Interviewer: A tyrosine on a helix of our target, a bacterial endonuclease, faces the CDR2 loop of a nanobody binder.

The target sequence: MIHVYAIKSLNRNYIYVGMTDELERRLDQHQNGYEKTTRPYRPFKLIYTELHQGRKSARAQEKYLKSAAGFNYDCRIQ

The starting binder: QVQLVESGGGLVQVGGSLRLSCVVSGSVDDIFLMGWYRQAPGKRREMVADILWNGRTNYAGSVKGRFTISRDNAKKTSYLQMNNVKPEDTGVYYCRLAAVKTYWGQGTQVTVSS

This is the structural model for those sequences.
Amino acid sequence: MIHVYAIKSLNRNYIYVGMTDELERRLDQHQNGYEKTTRPYRPFKLIYTELHQGRKSARAQEKYLKSAAGFNYDCRIQ
Amino acid sequence: QVQLVESGGGLVQVGGSLRLSCVVSGSVDDIFLMGWYRQAPGKRREMVADILWNGRTNYAGSVKGRFTISRDNAKKTSYLQMNNVKPEDTGVYYCRLAAVKTYWGQGTQVTVSS
């Protein structure tokens, strides 16, 4: 089972999309600054999760969502 | 506490148009994705369209060019504009909201008659 997830910076207009088989551990890595890419945007809140049975479907969803996040869009989620 | 209520379903003639609405009530901090699914009798529920937080849309191949999804963030509402409907569009249409949890509406019946 693979989680596709999104986290949103509390202080900046930034959303990161990822996939993992261990969601709680991966979220802790982001919050504690162990992930170089997201470190400058801490702290985060979780805003989306979706379970996938396999890596193929999870990767497809992750790629789709990452392409949307890469628009560098000044977008507010309510 | 979060509820999704669909409306706008009903009987529509082949080639006609119908607009579905889905209103979100309750407290949801971030609405990451809103979508529409449908289910005909004896078939599994299938994705029709979704719209992301930044307005990007995705459609099932069978409805591209005929259906349009949109959202109004101020009203916490998504819309599905169904144009040029076909008999195979008949089914129960369900609103979906994806956030930290996934929520489903109760469904609204759409019946396409010739």

How do they meet?

Designer: The structures are modelled, so every binding effect here is a prediction, not a measurement. That tyrosine is target Tyr64. While CDR2 gathers around it, CDR1 reaches across target strands and helix, and CDR3 pairs with a strand. Each step edits the parent sequence, the best design so far.

Interviewer: Is a variant with Asp29Asn, Leu52Phe and Arg96Trp a weaker or stronger partner?

Designer: Much weaker, the prediction suggests. In the parent, Leu52 rests against target Tyr64 and Leu65, Arg96 forms a salt bridge with target Glu50, and Asp29 has no stable partner. The variant cannot be placed reliably, so crowding and lost charge pairing are only guesses.

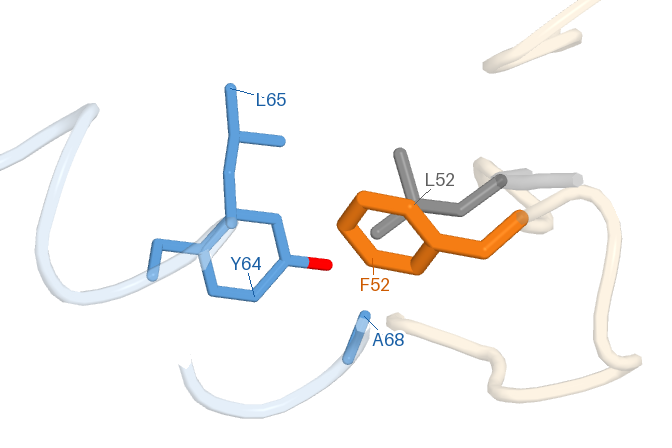
Leu52Phe, with the old side chain gray, the new one orange, and target Tyr64, Leu65 and Ala68 blue. Each close-up shows one of several predicted models, with close polar atoms joined by dashes; some don't hold up in repeat predictions, and the text doesn't count them.

Interviewer: If the parent sequence acquires Leu52Tyr, Arg56Lys and Arg96Thr, which way does binding move?

Designer: Downward, by prediction, with no dependable pose. This again enlarges binder position 52 and removes the charge facing target Glu50. It also replaces the arginine lying against target Tyr64, Ala68 and Phe71, so no single edit can be blamed.

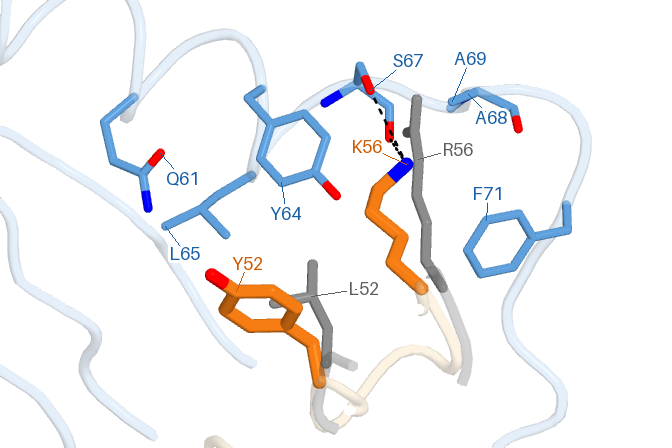
Arg56Lys and Leu52Tyr beside target Tyr64, Leu65, Ala68 and Phe71.

Interviewer: How would you classify binding after Arg56Tyr: increased, decreased or unchanged?

Designer: Increased, as computed, and the edit is kept. The tyrosine retains packing against target Ala68 and Phe71, though here it loses Tyr64. An uncharged ring probably suits this nonpolar patch better than arginine does.

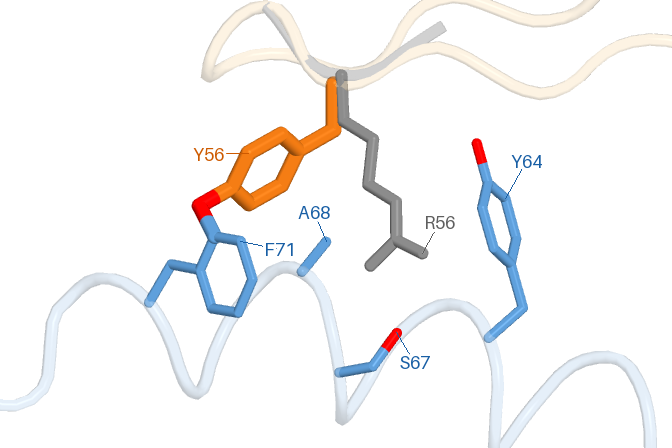
Arg56Tyr beside target Tyr64, Ala68 and Phe71.

Interviewer: Do Trp53Glu, Ala99Gly and Thr102Val reduce the binder's hold?

Designer: Yes, the predicted hold is reduced. Binder position 53 trades packing against target Ile15 and Ala69 for a salt bridge with Lys8, perhaps a poor exchange. Gly99 keeps the backbone hydrogen bond to target Thr49, but binder Val100 loses its bond to that residue, and position 102 stops grazing it.

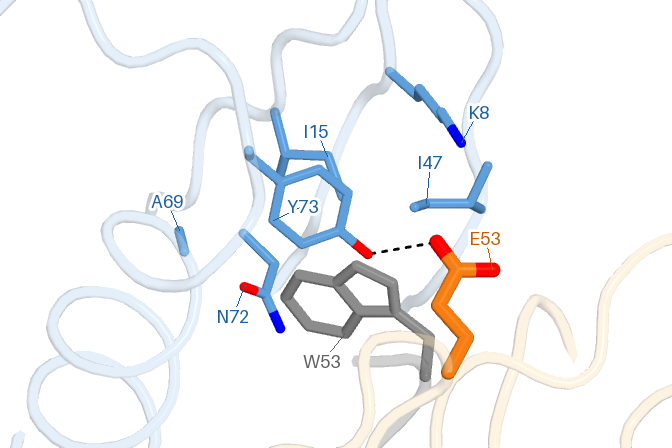
Trp53Glu beside target Lys8, Ile15 and Ala69.

Interviewer: Does Leu33Ile weaken or strengthen the association?

Designer: It strengthens the modelled association and joins the parent sequence. Leucine only brushes target Gln61, whereas isoleucine settles against target Tyr48. Branching closer to the backbone seems to place the same hydrophobic bulk more usefully.

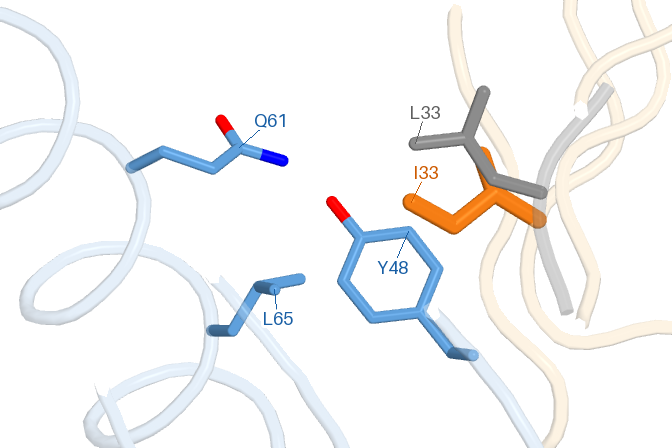
Leu33Ile beside target Tyr48, Gln61 and Leu65.

Interviewer: Do Asp30Phe, Thr57Leu and Asn58Thr make a weaker or stronger partner?

Designer: Stronger, by prediction, and all three carry forward. Binder position 30 gives up salt bridges with target Lys8 and Lys45 to lie against Lys8 and Ile15, keeping Ile47. Lysine's long carbon stem can support such a ring. Thr58 adds a hydrogen bond to the packing against target Tyr64, while Leu57 has no regular partner. The gain belongs to the group, and comes despite binder Ile33 easing off target Tyr48 and binder Leu52 leaving target Leu65.

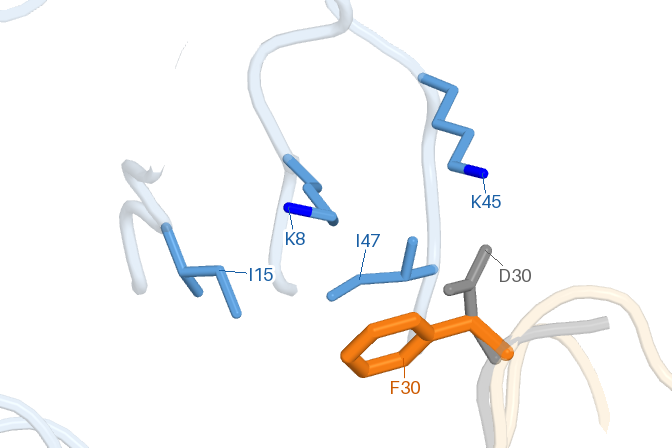
Asp30Phe among target Lys8, Ile15, Lys45 and Ile47.

Interviewer: Suppose the parent sequence takes Leu52Ile, Gly55Arg and Tyr56Trp. Where does binding go?

Designer: Sharply downward in the model. Ile52 still meets target Tyr64, Trp56 exchanges target Tyr64 for Phe71, and Arg55 finds no partner. Binder Trp53 loses target Ala69, and binder Asn54 loses its hydrogen bond to the target Ala68 backbone. Despite new contacts elsewhere, the loop may sit less well.

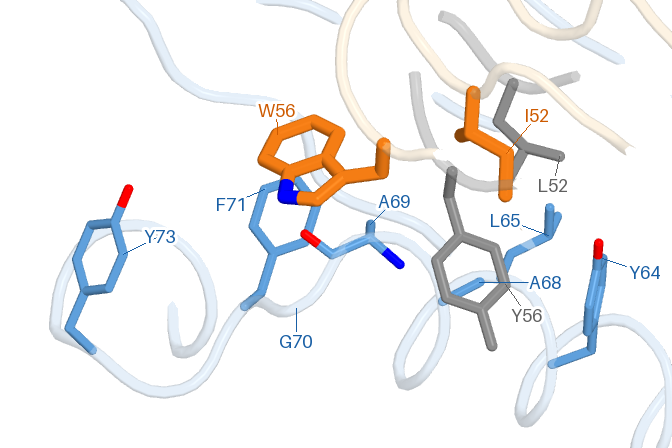
Tyr56Trp and Leu52Ile beside target Tyr64, Ala68 and Phe71.

Interviewer: How would you classify binding with Leu57Ile?

Designer: Essentially unchanged, as computed, so Leu57 stays. Neither side chain engages the target consistently, which probably makes the branching unimportant.

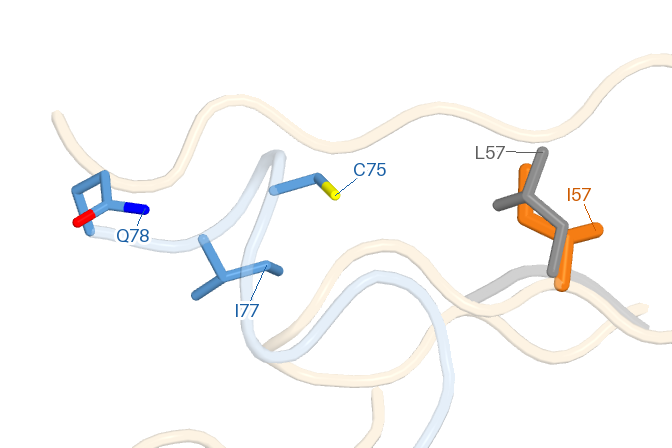
Leu57Ile with target Cys75, Ile77 and Gln78.

Interviewer: Does Phe32Ile reduce the hold?

Designer: Yes, the predicted hold falls greatly. The phenylalanine spans target Ala6, Ile47, Tyr48 and Leu65, while isoleucine reaches only Ile47 and Tyr48. Other binder residues pick up contacts, but apparently cannot replace a ring bridging strands and helix.

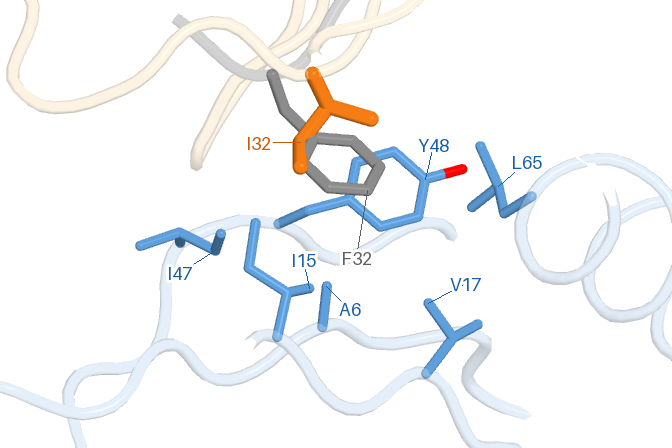
Phe32Ile among target Ala6, Ile47, Tyr48 and Leu65.

Interviewer: Does Ala98Asp weaken or strengthen the association?

Designer: It is predicted to weaken it severely. The alanine sits against target Tyr48, and the variant has no trustworthy pose. A carboxylate there would likely have to shed water without gaining a countercharge.

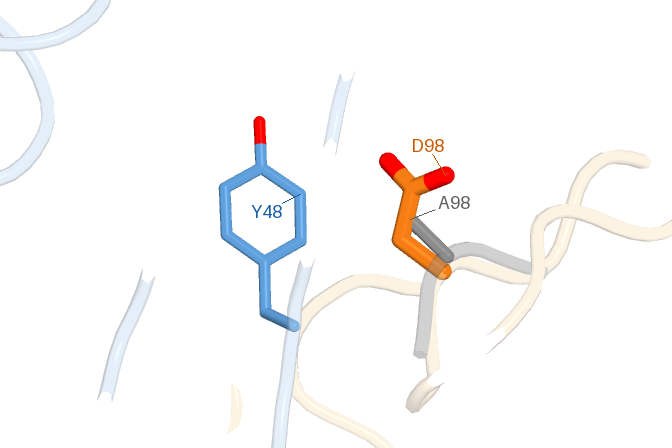
Ala98Asp laid onto the earlier design's pose, beside target Tyr48.

Interviewer: Is the Tyr59Phe variant a weaker or stronger partner?

Designer: Neither, the prediction suggests, and Tyr59 remains. Neither ring makes lasting contact with the target, so the hydroxyl appears to contribute little.

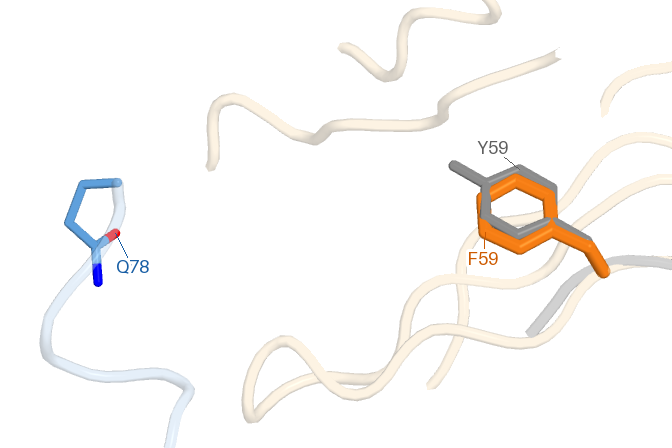
Tyr59Phe with target Gln78.

Interviewer: With Leu57Phe, Thr58Phe and Ala99Tyr, which way would binding move?

Designer: Far downward, as modelled, and the binder shifts. Phe57 reaches target Arg76 and Phe58 reaches target Cys75, but position 58 loses its hydrogen bond to target Tyr64. The backbone pairing with target Thr49 passes from binder position 99 to Val100, which stops packing against target Leu46 and Ile47. The added bulk may push the strands out of register.

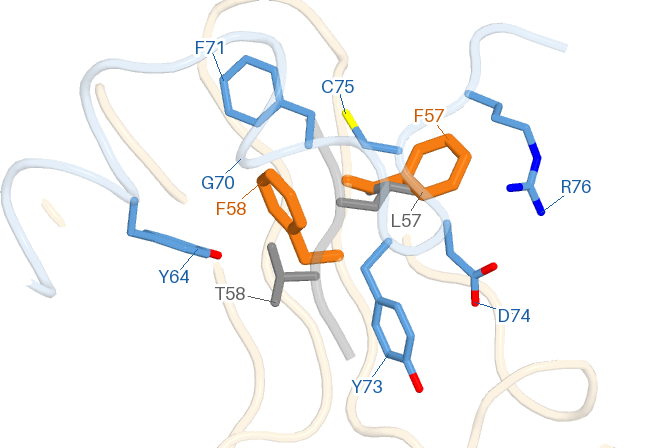
Thr58Phe and Leu57Phe beside target Tyr64, Cys75 and Arg76.

Interviewer: Is binding increased, decreased or unchanged by Ile33Asn?

Designer: Greatly decreased, by prediction. Ile33 now only skims target Tyr48, Gln61 and Leu65; asparagine skims just Leu65, and the pose moves. Such light contacts hardly explain the loss, though a polar amide may disturb this largely nonpolar neighborhood.

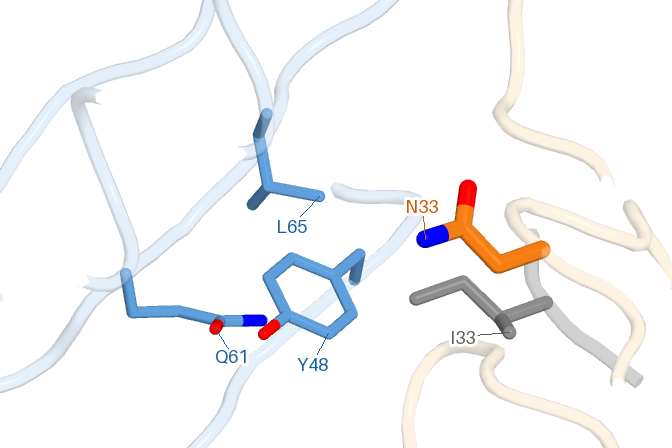
Ile33Asn beside target Tyr48, Gln61 and Leu65.

Interviewer: Does Gly55Val reduce the hold?

Designer: Yes, the computed hold is far weaker. Neither residue steadily touches the target, but binder Asn54 again loses its bond to target Ala68, even as binder Asp50 gains one to target Tyr64. The turn may need backbone angles that valine adopts poorly.

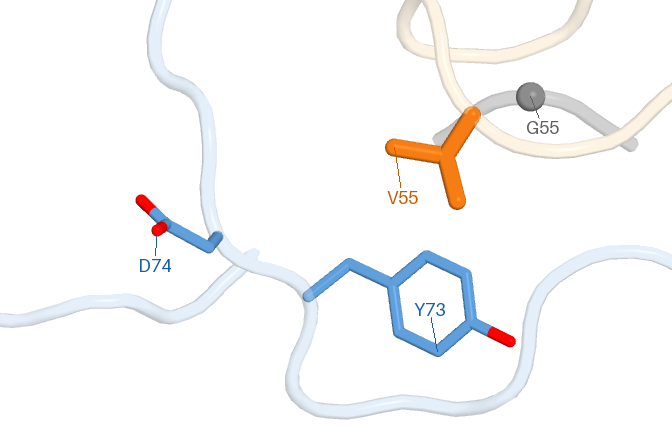
Gly55Val with target Tyr73 and Asp74.

Interviewer: Does Leu52Glu weaken or strengthen the association?

Designer: It greatly weakens the predicted association, leaving no reliable pose. Leucine lies against target Tyr64, and a charged group is presumably a poor substitute beside that ring.

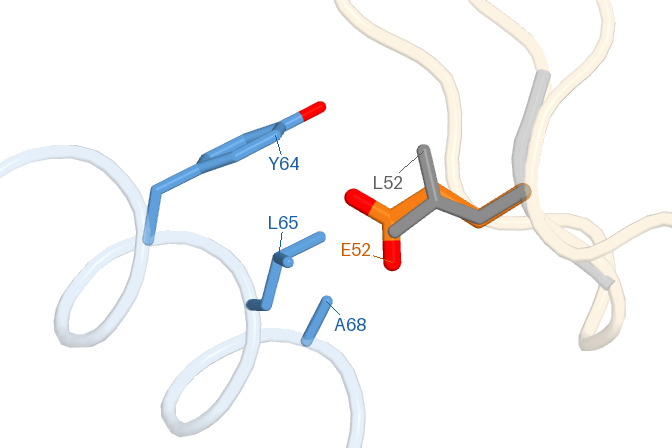
Leu52Glu laid onto the earlier design's pose, beside target Tyr64, Leu65 and Ala68.

Interviewer: Does Gly55Asn make a weaker or stronger partner?

Designer: Apparently neither in the model, so glycine stays. Asparagine also makes no persistent target contact. It adopts glycine-like turn conformations more readily than valine, which could explain the difference between them.

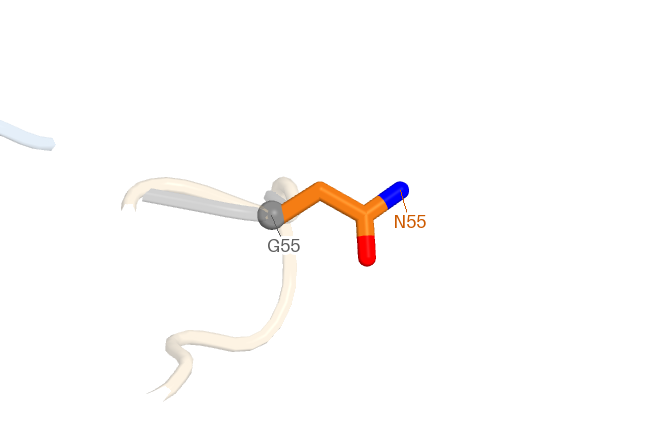
Gly55Asn, with no target residue close enough to draw.

Interviewer: If the parent sequence acquires Asp29Asn, Phe30Tyr and Ile33Ser, where does binding move?

Designer: Steeply downward, by prediction. In this parent, Asp29 forms a salt bridge with target Lys45, which neutral asparagine merely grazes. Tyr30 keeps target Lys8 and Ile47 but loses Ile15, Ser33 has no stable partner, and binder Thr58 stops packing against target Tyr64. Any of these could contribute.

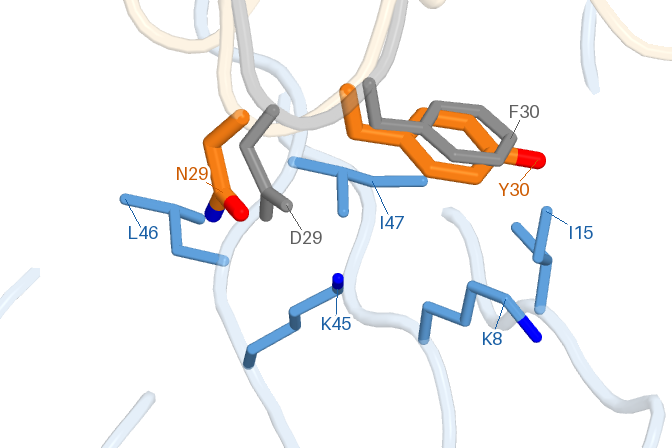
Phe30Tyr and Asp29Asn beside target Lys8, Ile15, Lys45 and Ile47.

Interviewer: Which design is best overall?

Designer: The one carrying Asp30Phe, Leu33Ile, Arg56Tyr, Thr57Leu and Asn58Thr. It is predicted to bind far better than the start, with a confidently modelled interface.

Its sequence: QVQLVESGGGLVQVGGSLRLSCVVSGSVDFIFIMGWYRQAPGKRREMVADILWNGYLTYAGSVKGRFTISRDNAKKTSYLQMNNVKPEDTGVYYCRLAAVKTYWGQGTQVTVSS

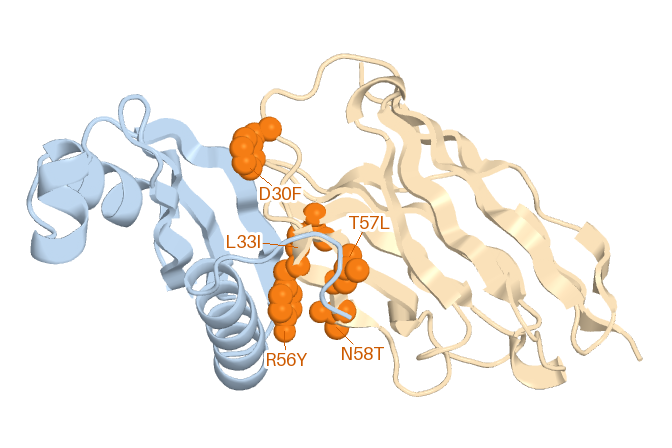
The whole final complex, with the target pale blue, the binder pale orange and side chains that differ from the start as orange spheres.

Interviewer: What does this target want from a binder?

Designer: The predictions favor nonpolar packing supported by specific polar contacts. In CDR1, that means Phe32 bridging the target's strands and helix, with isoleucine at 33. Phe30 covers target Ile15 and Ile47, though its benefit is not isolated. In CDR2, they favor Leu52 and an aromatic Tyr56 around target Tyr64, with Thr58 hydrogen bonding to that tyrosine and Asn54 to the target Ala68 backbone. Glycine or asparagine suits position 55.

In CDR3, the favored design keeps small Ala98 against target Tyr48, and pairs the backbones of Ala99 and Val100 with target Thr49 and Ile47. Binder Asp29 and Arg96 form salt bridges with target Lys45 and Glu50, although neither is edited alone.

Binder positions 57 and 59 tolerate conservative swaps. The predictions disfavor negative charge at 52 or 98, a polar residue at 33, valine at 55, and losing the ring at 32.